The starting design is a 75-residue helical minibinder with no settled position on its target, a Paenibacillus diguanylate cyclase (possibly just one domain of it). Every structure and every effect on binding described here comes from a computer model's assessment of the interface, and none is measured.

Target: MNEQPNKRRFFRLKLQRPLGAELRMVGVHDSHTVTRTMKTALLDLSAGGARFIATGPLPDEKHLLVELRFTALGRDYKPLGVIVRTVDTGGHPQYCAQFSLDEQDTATLASVINQLSIKLRRSPVLSSCSFVPEEELEGLGPF

Starting design: NKEKEKIEEAEMLIDILEGLVKLLAETDDKEEIKRLMKQFKQLKKKVEKLTDNPYIKEKLKKIEDIAKIVEKKKQ

The predicted pose of the binder on its target:
Amino acid sequence: MNEQPNKRRFFRLKLQRPLGAELRMVGVHDSHTVTRTMKTALLDLSAGGARFIATGPLPDEKHLLVELRFTALGRDYKPLGVIVRTVDTGGHPQYCAQFSLDEQDTATLASVINQLSIKLRRSPVLSSCSFVPEEELEGLGPF
Amino acid sequence: NKEKEKIEEAEMLIDILEGLVKLLAETDDKEEIKRLMKQFKQLKKKVEKLTDNPYIKEKLKKIEDIAKIVEKKKQ
């Protein structure tokens, strides 16, 4: 994705403790080879998208549509997005999703991300968020 | 090259609209239905702004007709 000069970007929060999210693939039927939902772990998050670790490979489809459901500061969010990039790490697959949100939902998500960034300076995890439990971190591999 | 890029973006948005219709068909939650229809309408307008290509307009009309049928069944 090419960046235009002077175009405003969303603040991107890097998450030292990954934020757990349930990924739901839209329009994919359940089968023995493809599960419609899976657990993921968000590594960075902005109002415009997220980078995350998936627990298995996503289908190699043009414009794969997903919902990423997570809890932040006591509220549930499930932005709809399109998988736009695979990040090759040698470990568990990583993906980037670009969100498709209206202006109000974008502003709401941006606000909660800014609040989260402030609170995380005081405490590395918050019980009001769906952070990946410490006992599950090793299963994500290096990131 | 610019018109090709706009058509490709419009096709991606139409795939997203098809996905929204599938989600709409799967839920009876009134608040979720409102959310999905709001997103559908916004993306539809985005497709309309991108291009006047007749192929894209025909695809958009077809998915909009399906969305209306699905939404009506929820009422």

Each round changes the parent, meaning the best design so far, and is judged against it. All changes are to the binder.

How would binding shift if the binder took on M12K/K22L?

Prediction: It would likely weaken. On helix 1, a hydrophobic methionine becomes a charged lysine, while another lysine becomes a hydrophobic leucine. Neither version docks convincingly, so contacts cannot explain the drop.

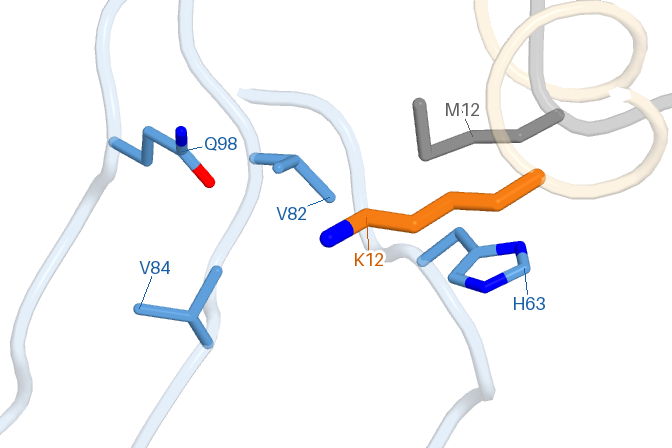
M12K near target H63, V82, V84 and Q98, with the old side chain gray, the new one orange and target residues blue. The close-ups each come from a single predicted structure, whose polar contacts are dashed; the discussion ignores those that don't recur across predictions.

Does the E11R/L23I variant bind better or worse than the parent?

Prediction: Worse. Helix 1 has a charge reversed at position 11 and gains a beta-branched side chain at 23. Isoleucine suits a helix less well than leucine, which may contribute, but there is no reliable pose to examine.

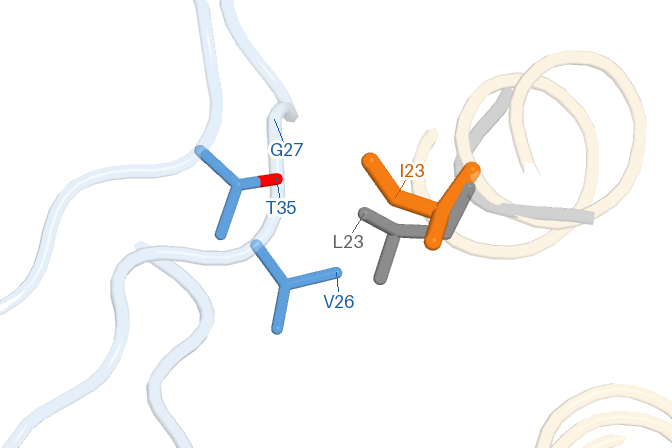
L23I with target V26, G27 and T35, the old binder overlaid on the new pose.

Is I16A/L20T tolerated without loss of affinity?

Prediction: No, affinity falls. Two large hydrophobic residues, a turn apart on helix 1, shrink, and one becomes polar. This plausibly leaves less surface to bury, though the binder's placement is uncertain before and after.

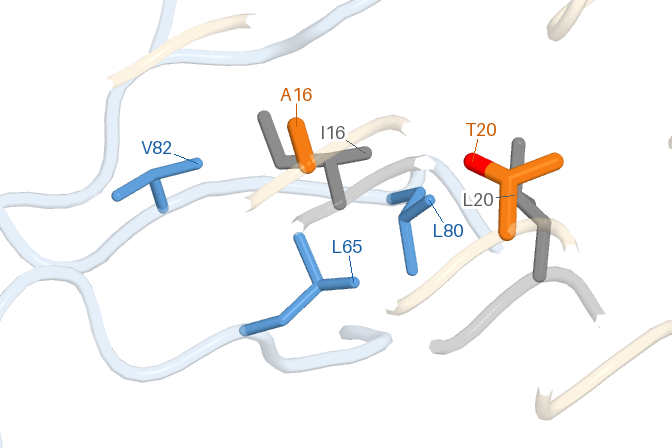
I16A/L20T beside target L65, L80 and V82.

What would K22R/R35P do to binding?

Prediction: It would probably weaken it. Position 22 keeps its positive charge, while helix 2 receives a proline, which lacks the backbone hydrogen-bond donor a helix relies on. A disturbed helix is a possible cause, with no dependable contacts to confirm it.

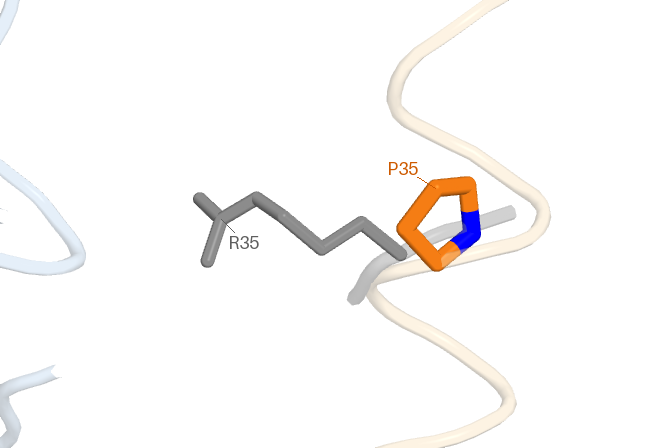
R35P, with the old binder overlaid on the new pose and no target residue near enough to draw.

Is E26Q/R35Y/K59E a better or worse binder than the parent?

Prediction: Worse. Helix 1 loses a negative charge, helix 2 trades a positive charge for an aromatic ring, and helix 3 has a charge reversed. The binder remains unplaced, and the three effects cannot be separated.

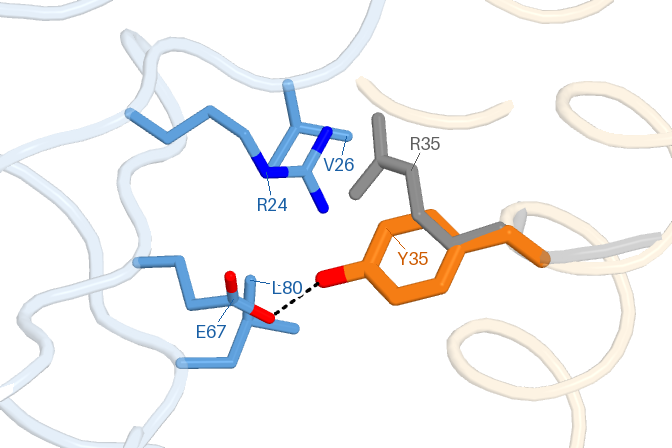
R35Y with target R24, V26, E67 and L80, the old binder overlaid on the new pose.

Can the binder accept M37T/K59L and keep its affinity?

Prediction: Yes, affinity is about the same. A smaller, polar residue on helix 2 and a hydrophobic one on helix 3 leave the docking just as uncertain. The starting design stays the parent.

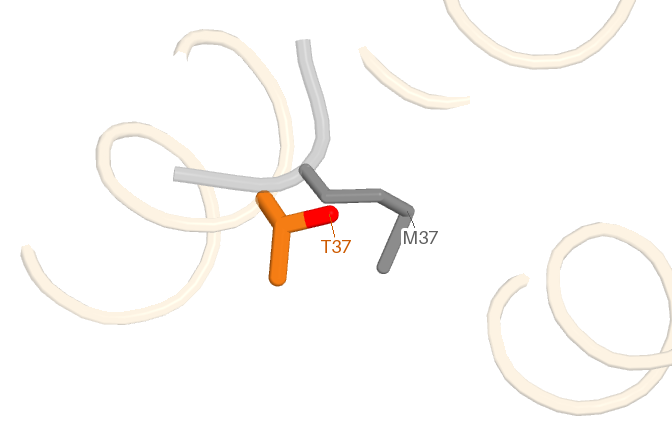
M37T, with no target residue close enough to be shown.

How would binding respond to L36Y/Q39N?

Prediction: It would probably strengthen, and the variant becomes the parent. A well-defined pose appears, with both new helix 2 residues at the interface. Y36 hydrogen-bonds to E67 on a target strand, something a leucine side chain cannot do. N39 hydrogen-bonds to the side chain and backbone of S100 in a target loop. Such directional bonds may help fix the orientation, although the two changes share the credit.

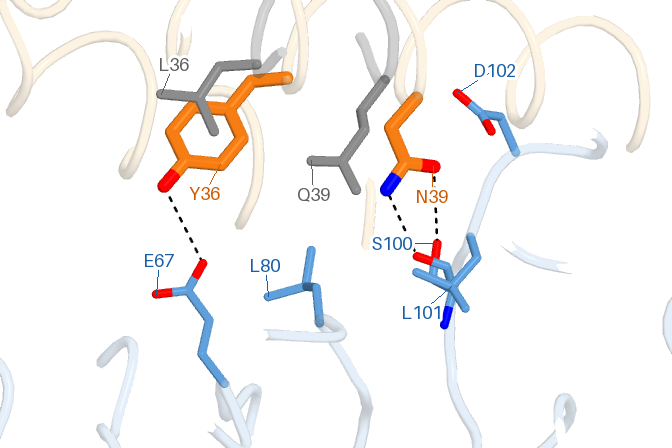
L36Y/Q39N among target E67, L80, S100, L101 and D102.

Does G19E/K22I/L43I bind better or worse than this new parent?

Prediction: Much worse, and the defined pose disappears. In the parent, binder G19 grazes target V26 and L65, binder K22 grazes target G27, and binder L43 grazes target S100. Glutamate at 19 would put a charge against hydrophobic side chains, a likely penalty, though either new isoleucine could also contribute.

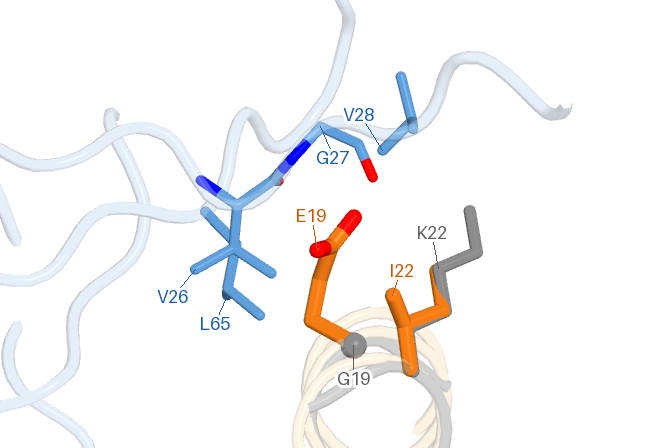
G19E/K22I near target V26, G27, V28 and L65, the variant overlaid on the earlier design's pose.

Is affinity preserved with I16L/G19F?

Prediction: No, it drops, and the binder no longer docks reliably. The parent's I16 rests against target L65, V82 and S100, while its G19 only skims V26 and L65. Both replacements are hydrophobic, like much of this surface, so the trouble may be fitting a large ring and a reshaped neighbor into this pose.

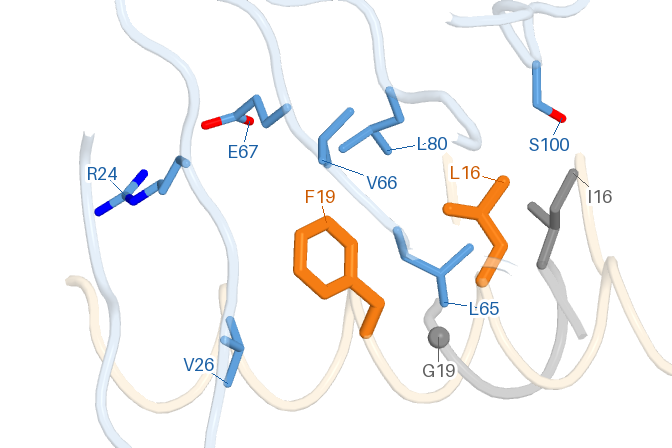
I16L/G19F with target residues including V26, L65, E67, L80 and S100.

Which way would G19F/A25S move binding?

Prediction: It would likely weaken greatly, with the pose again lost. Binder A25 has no lasting target contact, though serine could make helix 1 less stable. The ring at 19 is common to this round and the previous one, suggesting that this parent accommodates it poorly, but it is never tested alone.

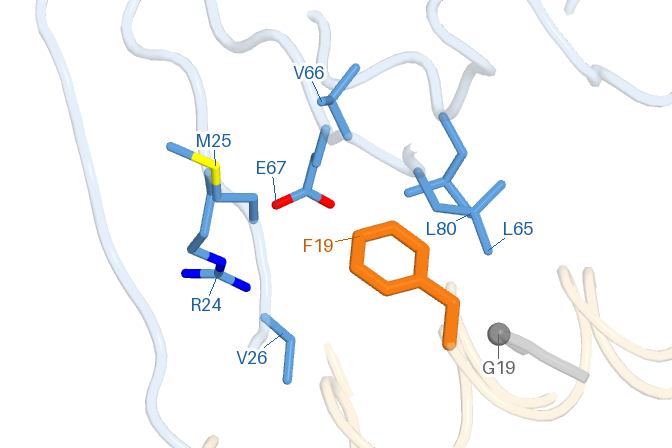
G19F beside target R24, M25, V26, L65, V66, E67 and L80.

Would a K22L/E58K variant bind better or worse than the parent?

Prediction: Better, and both changes are kept. Binder K22 only brushes target G27, whereas L22 also brushes V26, offering a hydrophobic side chain to a hydrophobic neighbor. Position 58 on helix 3 stays clear of the target. These light contacts explain the gain only in part. K22L also appears in the first round, where it has a different partner change and no established pose to build on.

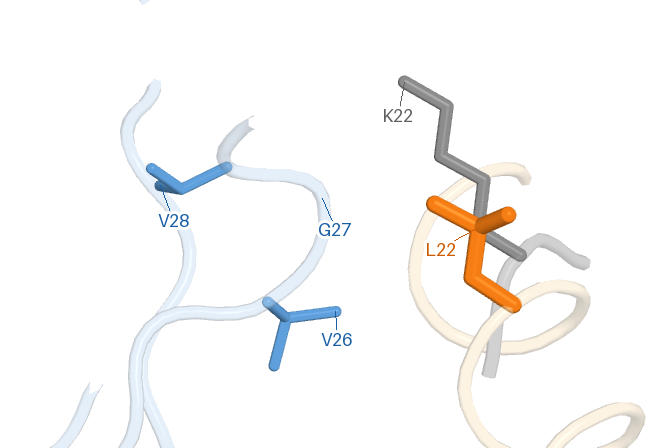
K22L next to target V26, G27 and V28.

Does the binder tolerate G19F/E31D/R35Y without losing affinity?

Prediction: Yes, affinity even improves, and this becomes the parent. Where glycine hardly reaches the target, F19 now lies across its M25, V26, L65, V66, E67 and L80. On helix 2, R35 sits near the like charge of target K78; Y35 removes that repulsion, leans on the lysine and hydrogen-bonds to its backbone. Binder D31, like E31, makes no persistent contact.

The pose also moves. Binder L22 settles against target V34 and T35, and binder E26 hydrogen-bonds to the backbone of target T35. In exchange, binder D15 loses its hydrogen bond and packing with target H63, and binder I16 leaves target S100. G19F and R35Y both appear in earlier losing variants, so their value seems to depend on context, perhaps on this repositioning.

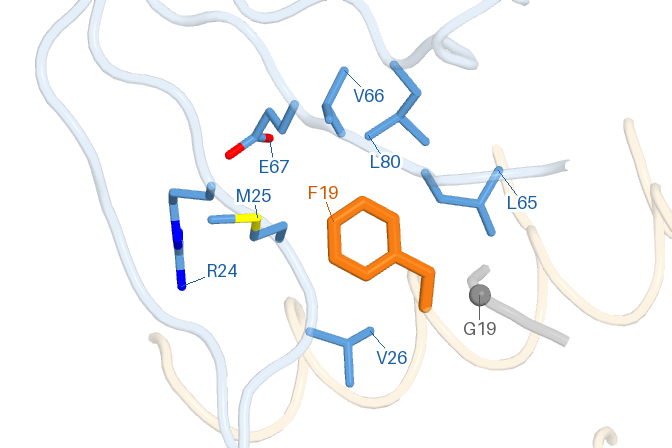
G19F with target R24, M25, V26, L65, V66, E67 and L80.

What happens to binding if the binder takes on F19I/L22R?

Prediction: It would probably weaken sharply, leaving no clear pose. Isoleucine is hydrophobic but is unlikely to cover the broad patch under the binder's F19 ring. Arginine brings a charge to where binder L22 nestles against target V26, T33, V34 and T35. Either could account for the loss.

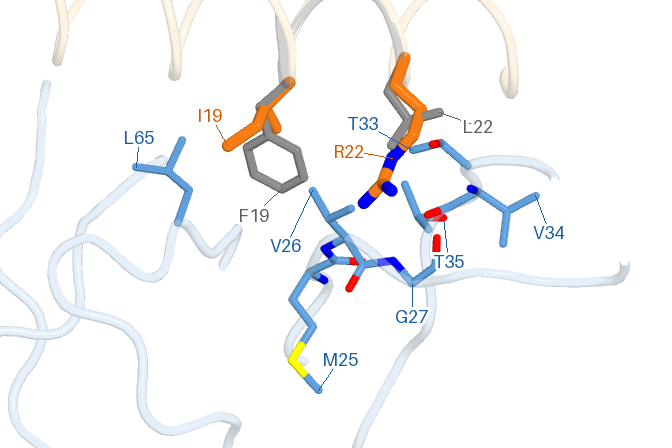
F19I/L22R near target M25, V26, T33, V34, T35 and L65, the variant overlaid on the earlier design's pose.

Is L20K/L22A better or worse than the parent?

Prediction: Far worse, and the docking becomes uncertain. Binder L20 presses on target L80, a hydrophobic pairing that lysine would match poorly. Alanine at 22 is probably too short to keep leucine's contacts with target V26 and T33 through T35. Together they likely strip helix 1 of useful nonpolar surface.

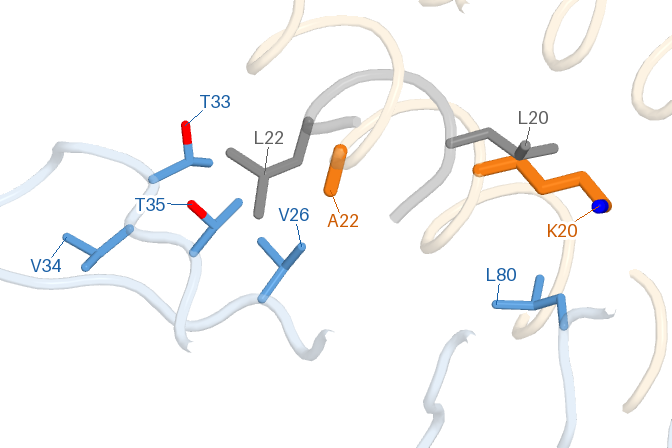
L20K/L22A with target V26, T33, V34, T35 and L80.

Can D15I/F19I/N39H be made at no cost in affinity?

Prediction: No, affinity falls steeply and the pose is lost. In this parent, binder D15 only skims target L65, and binder N39 only skims target D105. F19 has much more contact to lose, and F19I is now shared by two heavy losses, making it the leading suspect without isolating it.

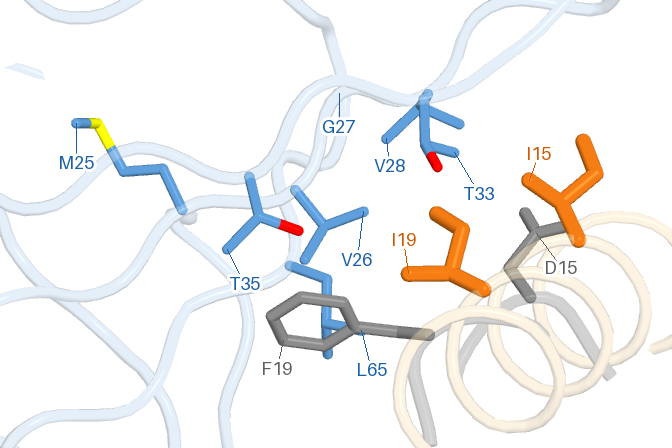
D15I/F19I near target M25, V26, T33, T35 and L65.

How would L22S/E26F/Y35Q affect binding?

Prediction: It would likely weaken a great deal, with no dependable pose remaining. Serine gives up the bulk of binder L22 against target V26 and T33 through T35. Phenylalanine cannot reproduce binder E26's salt bridge to target R24 or its hydrogen bonds to the side chain and backbone of target T35. Glutamine lacks the ring that binder Y35 lays on target K78. Several anchors change at once, so their separate worth is unknown.

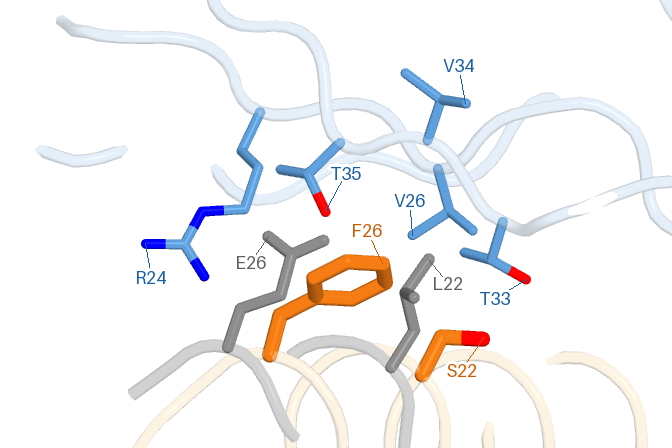
L22S/E26F beside target R24, V26, T33, V34 and T35.

Does I16L/Q42N bind better or worse than the parent?

Prediction: Better, and both changes are carried forward. Binder L16 rests on target L65 as I16 does, and N42 keeps Q42's packing and hydrogen bond with target D102. The partners are unchanged, so they do not explain the gain. Leucine may suit helix 1 better, or the shorter amide may fit more snugly. The earlier loss with I16L comes on a different parent and alongside G19F.

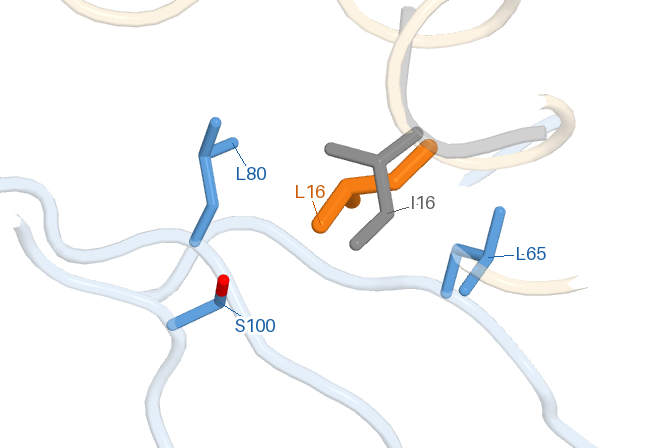
I16L with target L65, L80 and S100.

That variant is the best overall, with a confidently modelled interface and far better predicted binding than the start. It carries I16L/G19F/K22L/E31D/R35Y/L36Y/Q39N/Q42N/E58K.

Final design: NKEKEKIEEAEMLIDLLEFLVLLLAETDDKDEIKYYMKNFKNLKKKVEKLTDNPYIKKKLKKIEDIAKIVEKKKQ

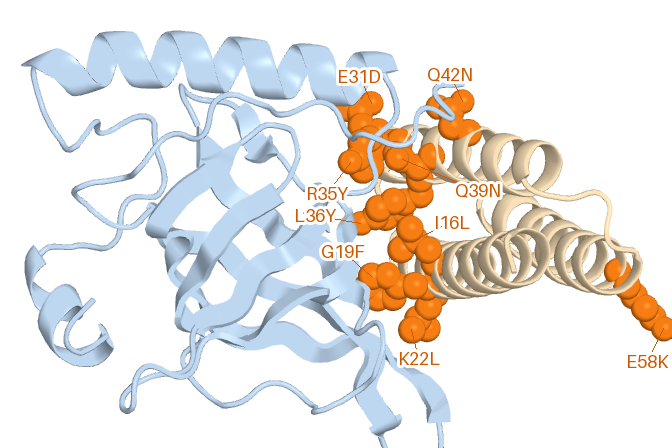
The whole final complex, with the target pale blue, the binder pale orange and side chains that differ from the start as orange spheres.

Against this target, the predictions favor a hydrophobic face on binder helix 1 laid over the target's strands. At its center is an aromatic ring at 19, covering target M25, V26, L65 through E67 and L80, provided the surrounding design accommodates it. Leucines flank the ring: L16 on target L65, L20 on L80, L22 on T33 through T35, and L23 on R24 and E67. Binder M12 extends this face to target H63.

Around that patch, the models favor matched polar groups. An acid at binder position 26 pairs with target R24 and hydrogen-bonds to T35. On helix 2, tyrosines at 35 and 36 lie against target K78 and hydrogen-bond to its backbone and to E67, respectively, while binder E32 forms a salt bridge with K78. Binder K38 pairs with target D102 and D105, and a short amide at 42 also bonds to D102.

The predictions disfavor variants that put charged or smaller residues at binder positions 19, 20 and 22 in place of these hydrophobic ones, or that give up the acid at 26 and the ring at 35. A positive charge facing target K78 and a proline within helix 2 also look unfavorable. Because every round combines changes, these preferences are inferences, best supported in the pose of the final design.